Fitting a minibinder to diaminopimelate epimerase

How can a helical protein grip a patch of β-strands bordered by charged loops? That was the problem posed by this site on diaminopimelate epimerase from Bacteroidales. Its strands offered valine and leucine for nonpolar packing, while its loops carried aspartate, glutamate and arginine, which are costly to take out of water unless they find polar partners.

The target sequence was: MSSVRLFKYSGAGNDFIVLADGFEPVGHDGVLAGDFGSEGTVSAALPEEASGYGDPEVIRRLCDRRTGFKAADGRIGADGLMMLSPSADADFRMEYYNSDGSGGMMCGNGGRCIVAFADFLGIRPAEGKAFVFEAPDGLHTGEILSRNGSRCIVRLKMIDAFGLKRVLGGRFLNTGTRHFVLFTDDVEAVDVAAKGAELRWNPEFSPEGANVNFVSPLPDGSLKIRTFEKGVEAETLACGTGITAAAIAAWNEGIPPAGQDGDIVRYRLHARTDELSVDFRPGRPDTEDSRPREVPQPGVTASDVYLTGPAERIA

The starting binder, 63 residues long, was: MKIAERAEKRLGSDDPEELMESFKFLPRYVEMMYSELSDEEIERLEEVMEKLMEKYEEVMARQ

Predicted starting complex, target first:
């Protein structure tokens, strides 16, 4: 019966409706139930028959690009919806839903946004500076590196990447989802809709398919990426797991990193709206002097993978 | 270490669902934080995992 205040976040152009469920008020007075005034937040009444904000019909309606939730920047709907809730063991739990109401996997853009939202709500990491949180694909950490108004820079620990192979003149790997990375001289010259669709359905990736990422090096040593997203079946603004895949593939391609500290390499990437960075340890750690518990599984392509980028509260 | 303290506090529970939830959480946490945890922290968490399973079995035997 009580109103729930809805917020809108953007991670590199990928937008999400976010809300908290199951929390008592924390930090700010009246964070629950829409005490934020009219600025950037709208409470939505649920139909009596709805099972909650996880109800597929509610999610579809809120995320609809024509008739859905209207954020302060005028953009209607969202790519998905995320719910933040208490966890007995972690700092919080998050649930992710695709815009069609189906349950989804946490993505790097969503992960950064939910960390920024937890910080906004006054939730603090139990230990150190990084939150530990539960997501549909497992546990993650996220650290707020800087805050400037409604914008944060968040360093998110991704899962290990695995299964890198050369195929079709590019690289295929799994960074939480299946990604194909193809290097080109100029991504702006690529017909992403046509070429992406062709590669997305290529028999080499059958039956699951793959997300298709076109990547070109820039003169300043960074990379530019454009992504055709499986499931959406179109070019998207940014894809956090694809940005991660592009960086790891760039290392395998022999493209110089932006920086290196010991075994950790770092790449800078420009998505359509923002710059992100990825740092990771390539391949398998040397076991000669490694602690036994650091031995990766066969097929691990990269470990200690972190995605750093912006998260912004719009409303 | 707050994660260990939370899990150790759960040993006082007689709710088998709470015990099992913490037992399932800890291996995931250790795996995720492996490169950042000290040997002593890992040993503490592994000990708690063993105690949680023992307590769970005790509680289930009483049902």
């Amino acid at each position: 019966m009580s109103s729930v205040r809805l917020f809108k976040y953007s991670g590199a152009g990928n937008d999400f409706i976010v809300l908290a469920d199951g929390f008592e008020p924390v930090g700010h007075d009246g964070v629950l139930a829409g005490d934020f005034g009219s600025e950037g937040t709208v409470s939505a009444a649920l139909p009596e028959e709805a099972s909650g904000y996880g109800d597929p019909e509610v999610i579809r309606r809120l995320c609809d690009r024509r008739t859905g939730f209207k954020a302060a920047d005028g953009r209607i709907g969202a790519d998905g919806l995320m719910m933040l809730s208490p966890s007995a063991d972690a700092d919080f739990r998050m649930e992710y839903y695709n815009s069609d109401g189906s349950g989804g996997m946490m993505c790097g853009n969503g992960g950064r946004c939910i960390v920024a939202f937890a910080d906004f709500l006054g939730i603090r990491p139990a230990e150190g500076k990084a939150f530990v949180f539960e997501a549909p694909d497992g546990l993650h950490t996220g650290e707020i590196l800087s805050r400037n108004g409604s914008r944060c820079i968040v360093r998110l620990k991704m899962i290990d990447a695995f299964g890198l192979k050369r195929v079709l003149g590019g690289r295929f790997l799994n960074t939480g989802t299946r990604h194909f990375v193809l290097f080109t001289d100029d991504v702006e010259a690529v017909d992403v809709a046509a070429k992406g669709a062709e590669l997305r359905w290529n028999p080499e990736f059958s039956p699951e398919g793959a997300n298709v990422n076109f990547v070109s090096p820039l003169p300043d040593g960074s990379l530019k990426i454009r992504t055709f997203e499986k499931g959406v079946e179109a070019e998207t603004l940014a894809c956090g797991t694809g940005i991660t895949a592009a960086a790891i593939a760039a290392w395998n391609e022999g493209i110089p990193p932006a920086g290196q500290d010991g075994d950790i390499v770092r790449y800078r990437l420009h998505a359509r709206t923002d710059e992100l960075s990825v740092d990771f340890r390539p391949g398998r750690p040397d076991t000669e002097d490694s602690r036994p518990r650091e031995v990766p599984q066969p097929g691990v392509t990269a470990s200690d993978v972190y995605l750093t980028g912006p998260a912004e509260r719009i409303a | 270490m707050k994660i260990a303290e939370r899990a150790e506090k759960r040993l006082g529970s007689d709710d088998p669902e709470e015990l099992m939830e913490s037992f399932k959480f800890l291996p995931r946490y250790v795996e995720m934080m492996y490169s950042e945890l000290s040997d002593e922290e890992i040993e503490r968490l592994e000990e708690v995992m063993e105690k949680l399973m023992e307590k769970y079995e005790e509680v289930m035997a009483r049902q």

All structures and effects on binding were computed, and none was measured. In the starting model, the binder's first helix met the target loops around Asp91 and Glu127, while its second lay across target Val132 and Leu139. Each mutant was made from the best design so far, the incumbent, and compared with it.

1. The first mutant combined p.Met32Leu and p.Ser35Gln in helix 2. Met32 rested on target Val132, Leu139, His140 and Thr141, with a backbone hydrogen bond to Lys157, while Ser35 grazed target Asp304. Predicted affinity was essentially unchanged, and the starting design stayed. Leucine kept the backbone bond and traded packing on Val132 for packing on Lys157, perhaps an even exchange, and glutamine also only brushed Asp304.

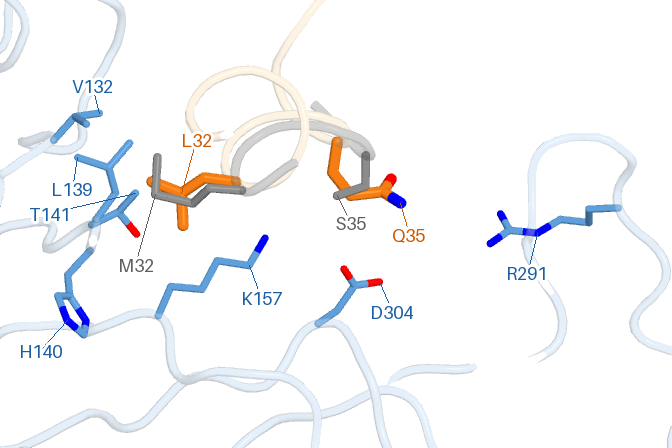
The substitutions p.Met32Leu and p.Ser35Gln, with old side chains gray, new ones orange, and target residues, including Val132, Leu139, Lys157 and Asp304, blue. These views use one predicted model apiece and draw its polar contacts as dashes; a bond that most other predictions lack is treated as absent in the text.

2. Next came p.Leu37Tyr, in the loop after helix 2, where leucine made a backbone hydrogen bond to target Arg291. The substitution was predicted to weaken binding and was dropped. The mutant could not be placed reliably on the target, so there were no new contacts to explain the loss.

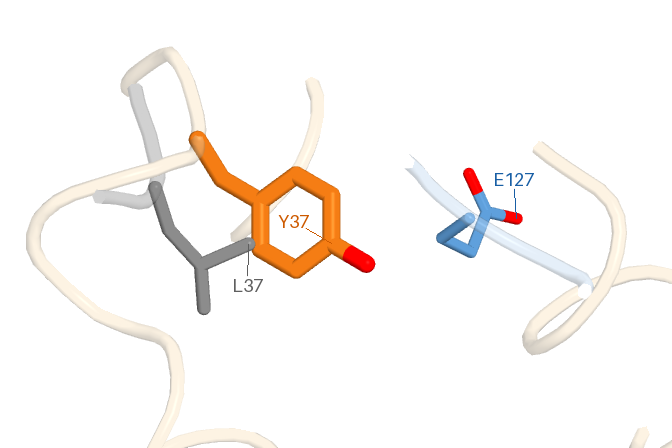
The substitution p.Leu37Tyr, shown with target Glu127.

3. The substitution p.Phe25Trp enlarged a helix 2 ring that lay against target Asp89, Ala90 and Leu139. Predicted affinity was far lower, so phenylalanine remained. No dependable bound arrangement emerged. Possibly the space between loop and strand accommodated a phenyl ring but not the larger indole.

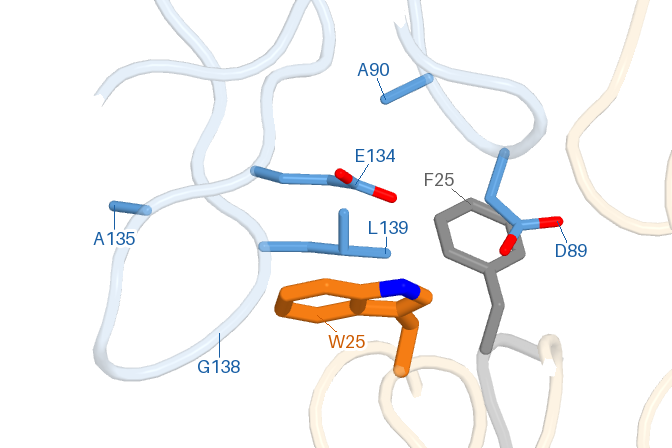
The substitution p.Phe25Trp, among target residues including Asp89, Ala90 and Leu139.

4. With p.Glu21Asn, helix 2 lost a negative charge that had only skimmed target Asp89. The predicted effect was neutral, and the substitution was not kept. Asparagine remained just as peripheral. Binder Arg10 gained a hydrogen bond to the backbone of target Ala88, without evident benefit.

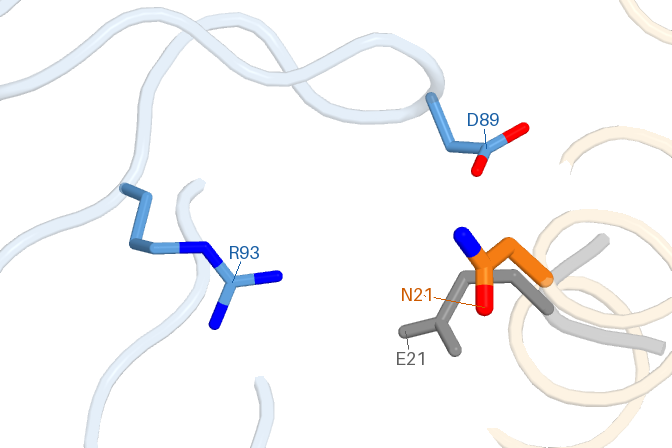
The substitution p.Glu21Asn, with target Asp89 and Arg93.

5. One position along, p.Ser22Ala removed a hydroxyl that hydrogen-bonded to target Asp89. This was predicted to strengthen binding, and the mutant became the incumbent. Alanine hardly reached Asp89, and binder Tyr34 lost its packing against target Arg293, so the contacts did not explain the gain. Alanine's preference for helices may have been worth more than the polar bond.

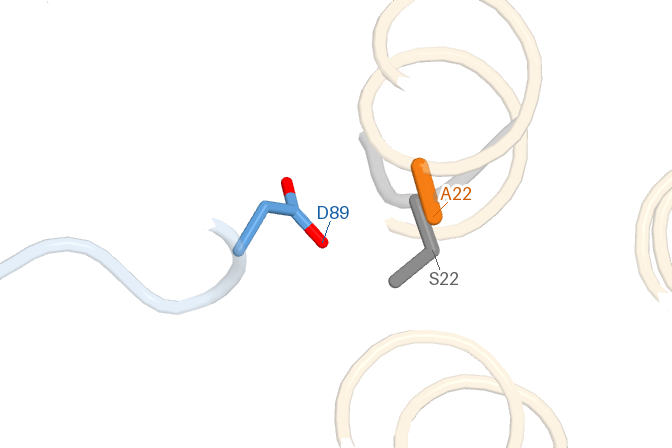
The substitution p.Ser22Ala, beside target Asp89.

6. In this incumbent, Ser35 of helix 2 hydrogen-bonded to target Asp304, and p.Ser35Asp put a carboxylate in its place. The predicted effect was negative, and serine stayed. The new aspartate sat close to Asp304, suggesting repulsion, a cost that the uncharged glutamine tried earlier would have escaped. Binder Arg28 also lost a salt bridge to target Glu134, and binder Glu36 its hydrogen bond to target Tyr306.

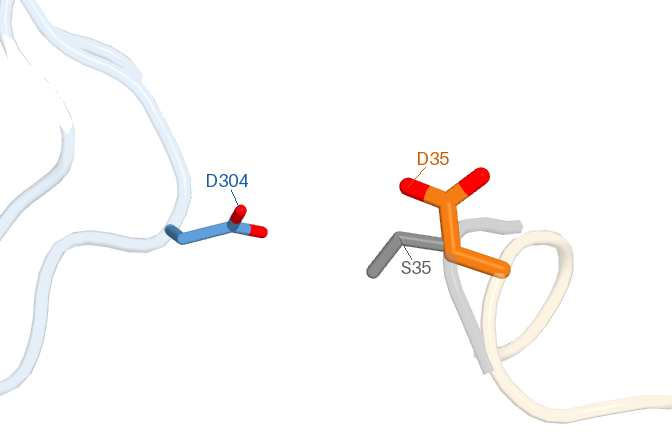
The substitution p.Ser35Asp, beside target Asp304.

7. Two charges were reversed together in p.Arg6Glu and p.Glu21Lys. Arg6, in helix 1, formed a salt bridge with target Asp91 and a hydrogen bond to the backbone of Ala90, whereas Glu21 merely brushed target Asp89. The pair was predicted to weaken binding greatly and was discarded. The model found no trustworthy placement. A glutamate facing Asp91 was a plausible cause, although this mutant could not separate the two substitutions.

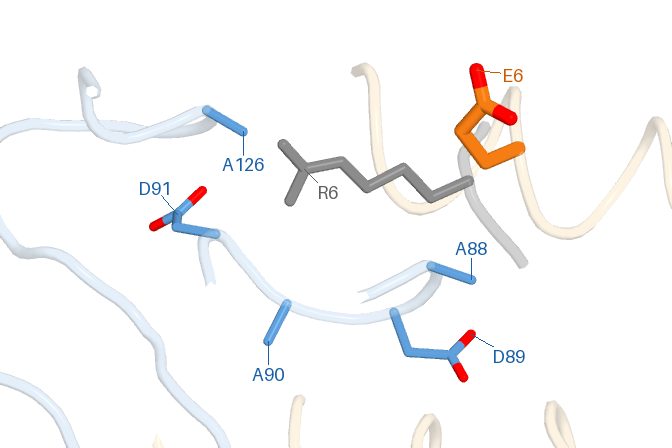
The substitution p.Arg6Glu, with target residues including Asp89, Ala90 and Asp91.

8. The substitution p.Arg6Tyr changed that arginine alone, replacing the partner of target Ala90 and Asp91 with a neutral aromatic residue. Predicted affinity was again far lower, and Arg6 was retained. The bound geometry was uncertain, but losses with both an acidic and a neutral replacement suggested that this loop needed arginine's positive charge and hydrogen-bond donors.

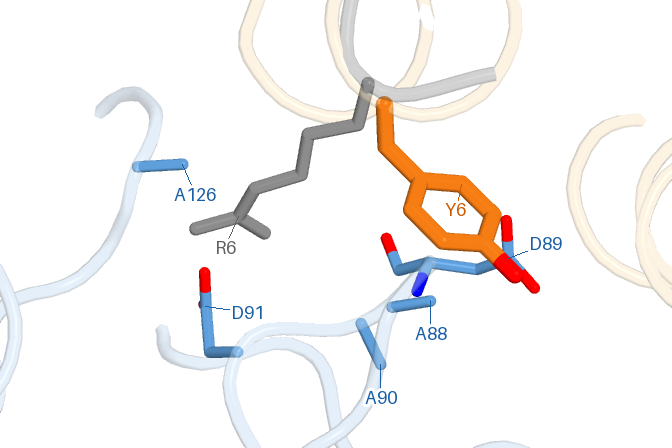
The substitution p.Arg6Tyr, overlaid on the incumbent's pose near target Asp89, Ala90, Asp91 and Ala126.

9. Back on helix 2, p.Met32Phe placed a ring where methionine lay over target Val132, Leu139, His140 and Thr141. Predicted affinity was lower, leaving the incumbent in place. Phenylalanine exchanged Val132 for packing on target Lys157, just as leucine had, so that exchange alone was an unlikely explanation. Here, however, binder Arg28 also came away from Leu139, hinting that the rigid ring disturbed nearby packing.

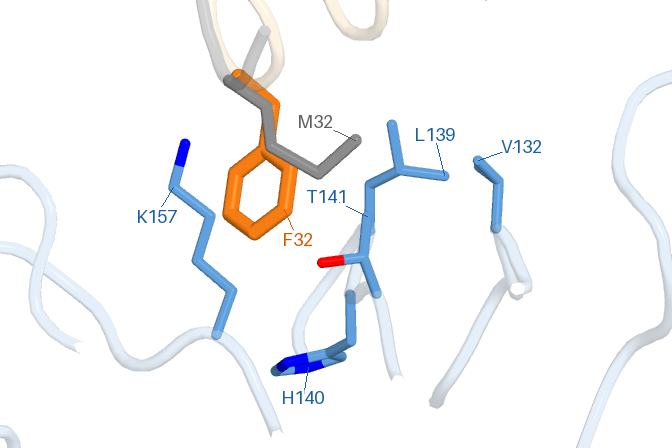
The substitution p.Met32Phe, with target Val132, Leu139, His140, Thr141 and Lys157.

10. The next mutant paired p.Arg10Glu with p.Met32Ala. Arg10, in helix 1, had a salt bridge to target Asp89, and Met32 covered the strand patch around target Leu139. The predicted effect was strongly negative, and neither was carried forward. With no reliable complex to inspect, charge repulsion at Asp89, lost nonpolar packing, or both could have been responsible.

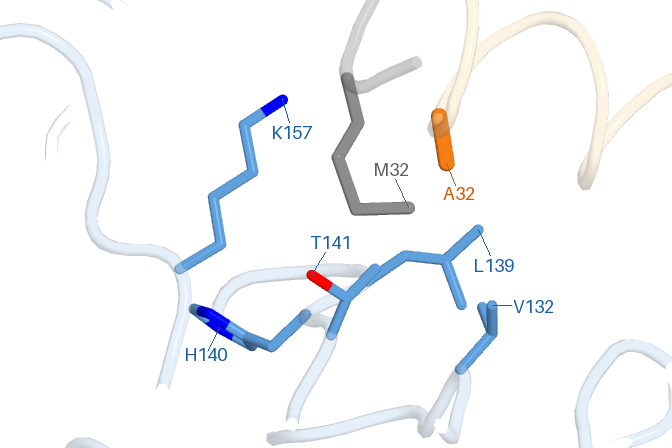
The substitution p.Met32Ala, with target Val132, Leu139, His140, Thr141 and Lys157.

11. Then p.Ile3Tyr was combined with p.Met32Leu. Ile3, in helix 1, made only glancing contact with target Asp89 and Glu127, while Met32 still occupied the strand patch. Predicted affinity was higher, and both substitutions entered the incumbent. Tyr3 packed against target Asp91, Ala126 and Val132, and hydrogen-bonded to Asp91 and the Ala126 backbone. Leu32 behaved as before, and binder Glu36 lost its bond to target Tyr306. Tyrosine's ring and hydroxyl seemed well suited to this mixed surface, though its contribution was never isolated.

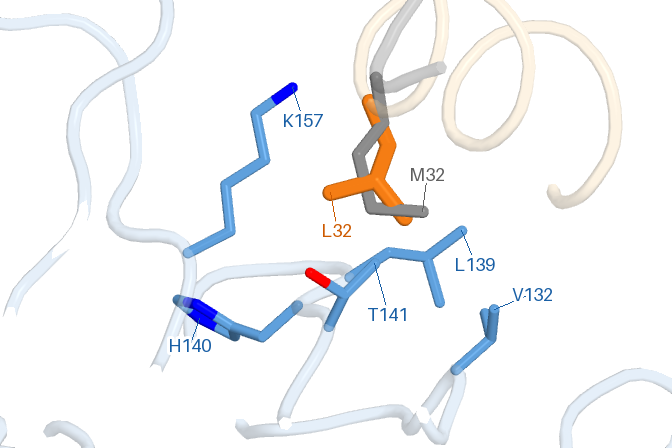
The substitution p.Met32Leu, with target Val132, Leu139, His140, Thr141 and Lys157.

12. The reversion p.Tyr3Ile came with p.Met33Glu in helix 2. Tyr3 spanned target Asp91, Ala126 and Val132, whereas Met33 scarcely met target Thr141. Together they were predicted to weaken binding severely, and the incumbent stood. No convincing complex was obtained. Losing tyrosine's contacts probably mattered, but earlier designs had docked with isoleucine there, so the new charge at position 33 may have contributed too.

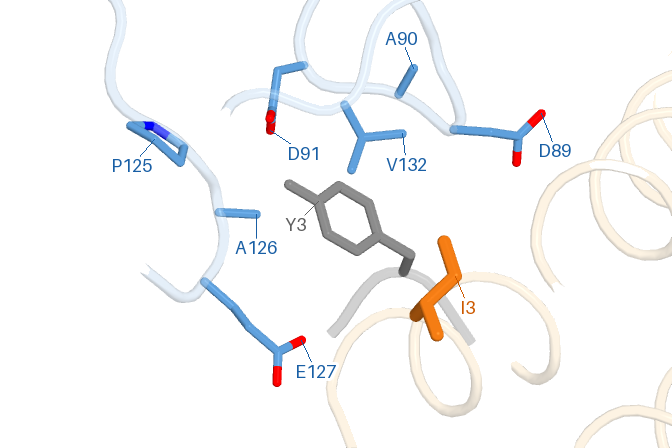
The substitution p.Tyr3Ile, overlaid on the incumbent's pose among target residues including Asp91, Ala126 and Val132.

13. The substitution p.Glu21Asn returned on the newer background, where glutamate still lay at the fringe of target Asp89. This time the predicted effect was negative, so Glu21 stayed. Asparagine made the same marginal contact, and binder Tyr34 gained packing on target Arg291, neither of which explained the decline. A substitution's effect evidently could depend on the surrounding sequence.

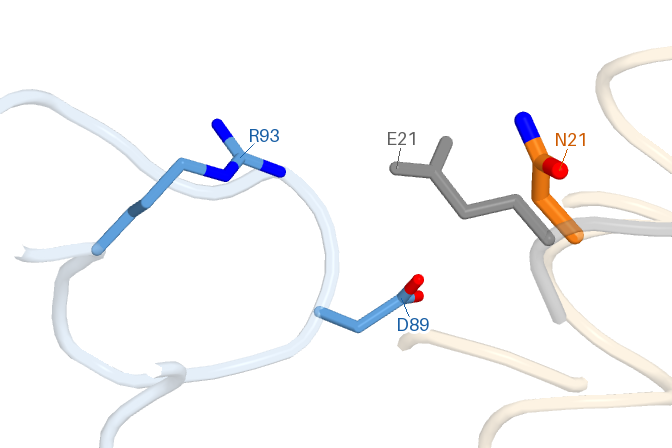
The substitution p.Glu21Asn, shown with target Asp89 and Arg93.

14. Within helix 2, p.Pro27Ala replaced a proline that had no persistent contact with the target. The predicted effect was positive, and alanine was adopted. It made no lasting contact either, but binder Arg10 now packed against target Asp89, and binder Glu36 regained its bond to target Tyr306. Proline lacks the amide hydrogen used in helical bonding, so alanine probably helped by making the helix more regular.

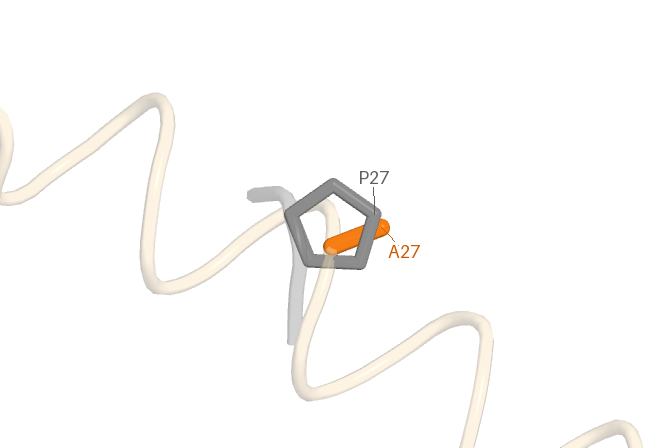
The substitution p.Pro27Ala, with no target residue near enough to be drawn.

15. Four substitutions arrived together: p.Gly12Glu in helix 1, and p.Arg28Ala, p.Glu31Arg and p.Tyr34Trp in helix 2. Of the old residues, only Arg28 consistently touched the target, at Leu139. The combination was predicted to strengthen binding, and all four were kept. Ala28 still met Leu139, Trp34 lay against target Pro292, and Glu12 and Arg31 found no regular target partner. Aromatic packing on proline and better helix formation were both plausible reasons, but no single substitution could be credited.

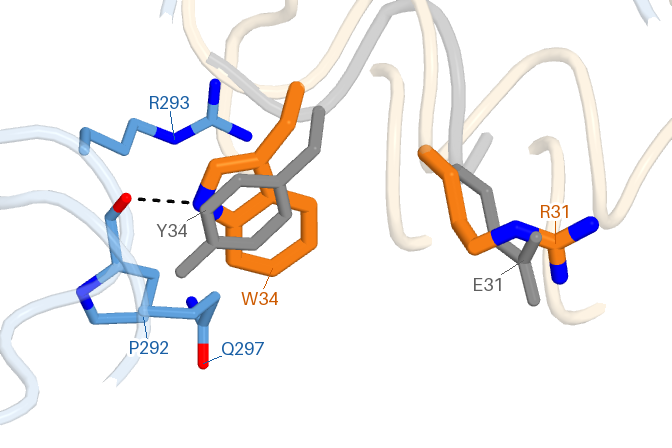
The substitutions p.Tyr34Trp and p.Glu31Arg, with target Pro292, Arg293 and Gln297.

That last mutant was the best overall, with a confidently modelled interface and far higher predicted affinity than the start. It carried p.Ile3Tyr, p.Gly12Glu, p.Ser22Ala, p.Pro27Ala, p.Arg28Ala, p.Glu31Arg, p.Met32Leu and p.Tyr34Trp.

Its sequence was: MKYAERAEKRLESDDPEELMEAFKFLAAYVRLMWSELSDEEIERLEEVMEKLMEKYEEVMARQ

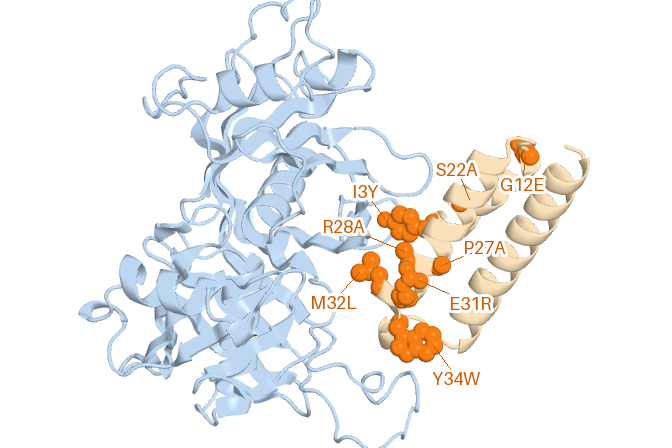
The whole final complex, with the target pale blue, the binder pale orange, and side chains that differ from the start as orange spheres.

So what did this target want? Along binder helix 1, the predictions favored arginines at positions 6 and 10, facing target Asp91 and Asp89, and designs with tyrosine at 3, reaching from the loops to target Val132. Over the strands around target Leu139, they favored nonpolar side chains of fitting size: phenylalanine at binder position 25 and leucine or methionine at 32, alongside Tyr29, which was never varied.

At the edge, the preferred design set an uncharged Ser35 against target Asp304, Glu36 against target Tyr306 and Trp34 against target Pro292. Helix-forming alanines at binder positions 22 and 27 raised predicted affinity with little or no direct contact. The predictions argued against larger rings at 25 or 32, tyrosine at 37, an acid at 35 and the loss of Arg6. They also disfavored combinations containing glutamate at 10 or 33, or alanine at 32, although those substitutions were never tested alone.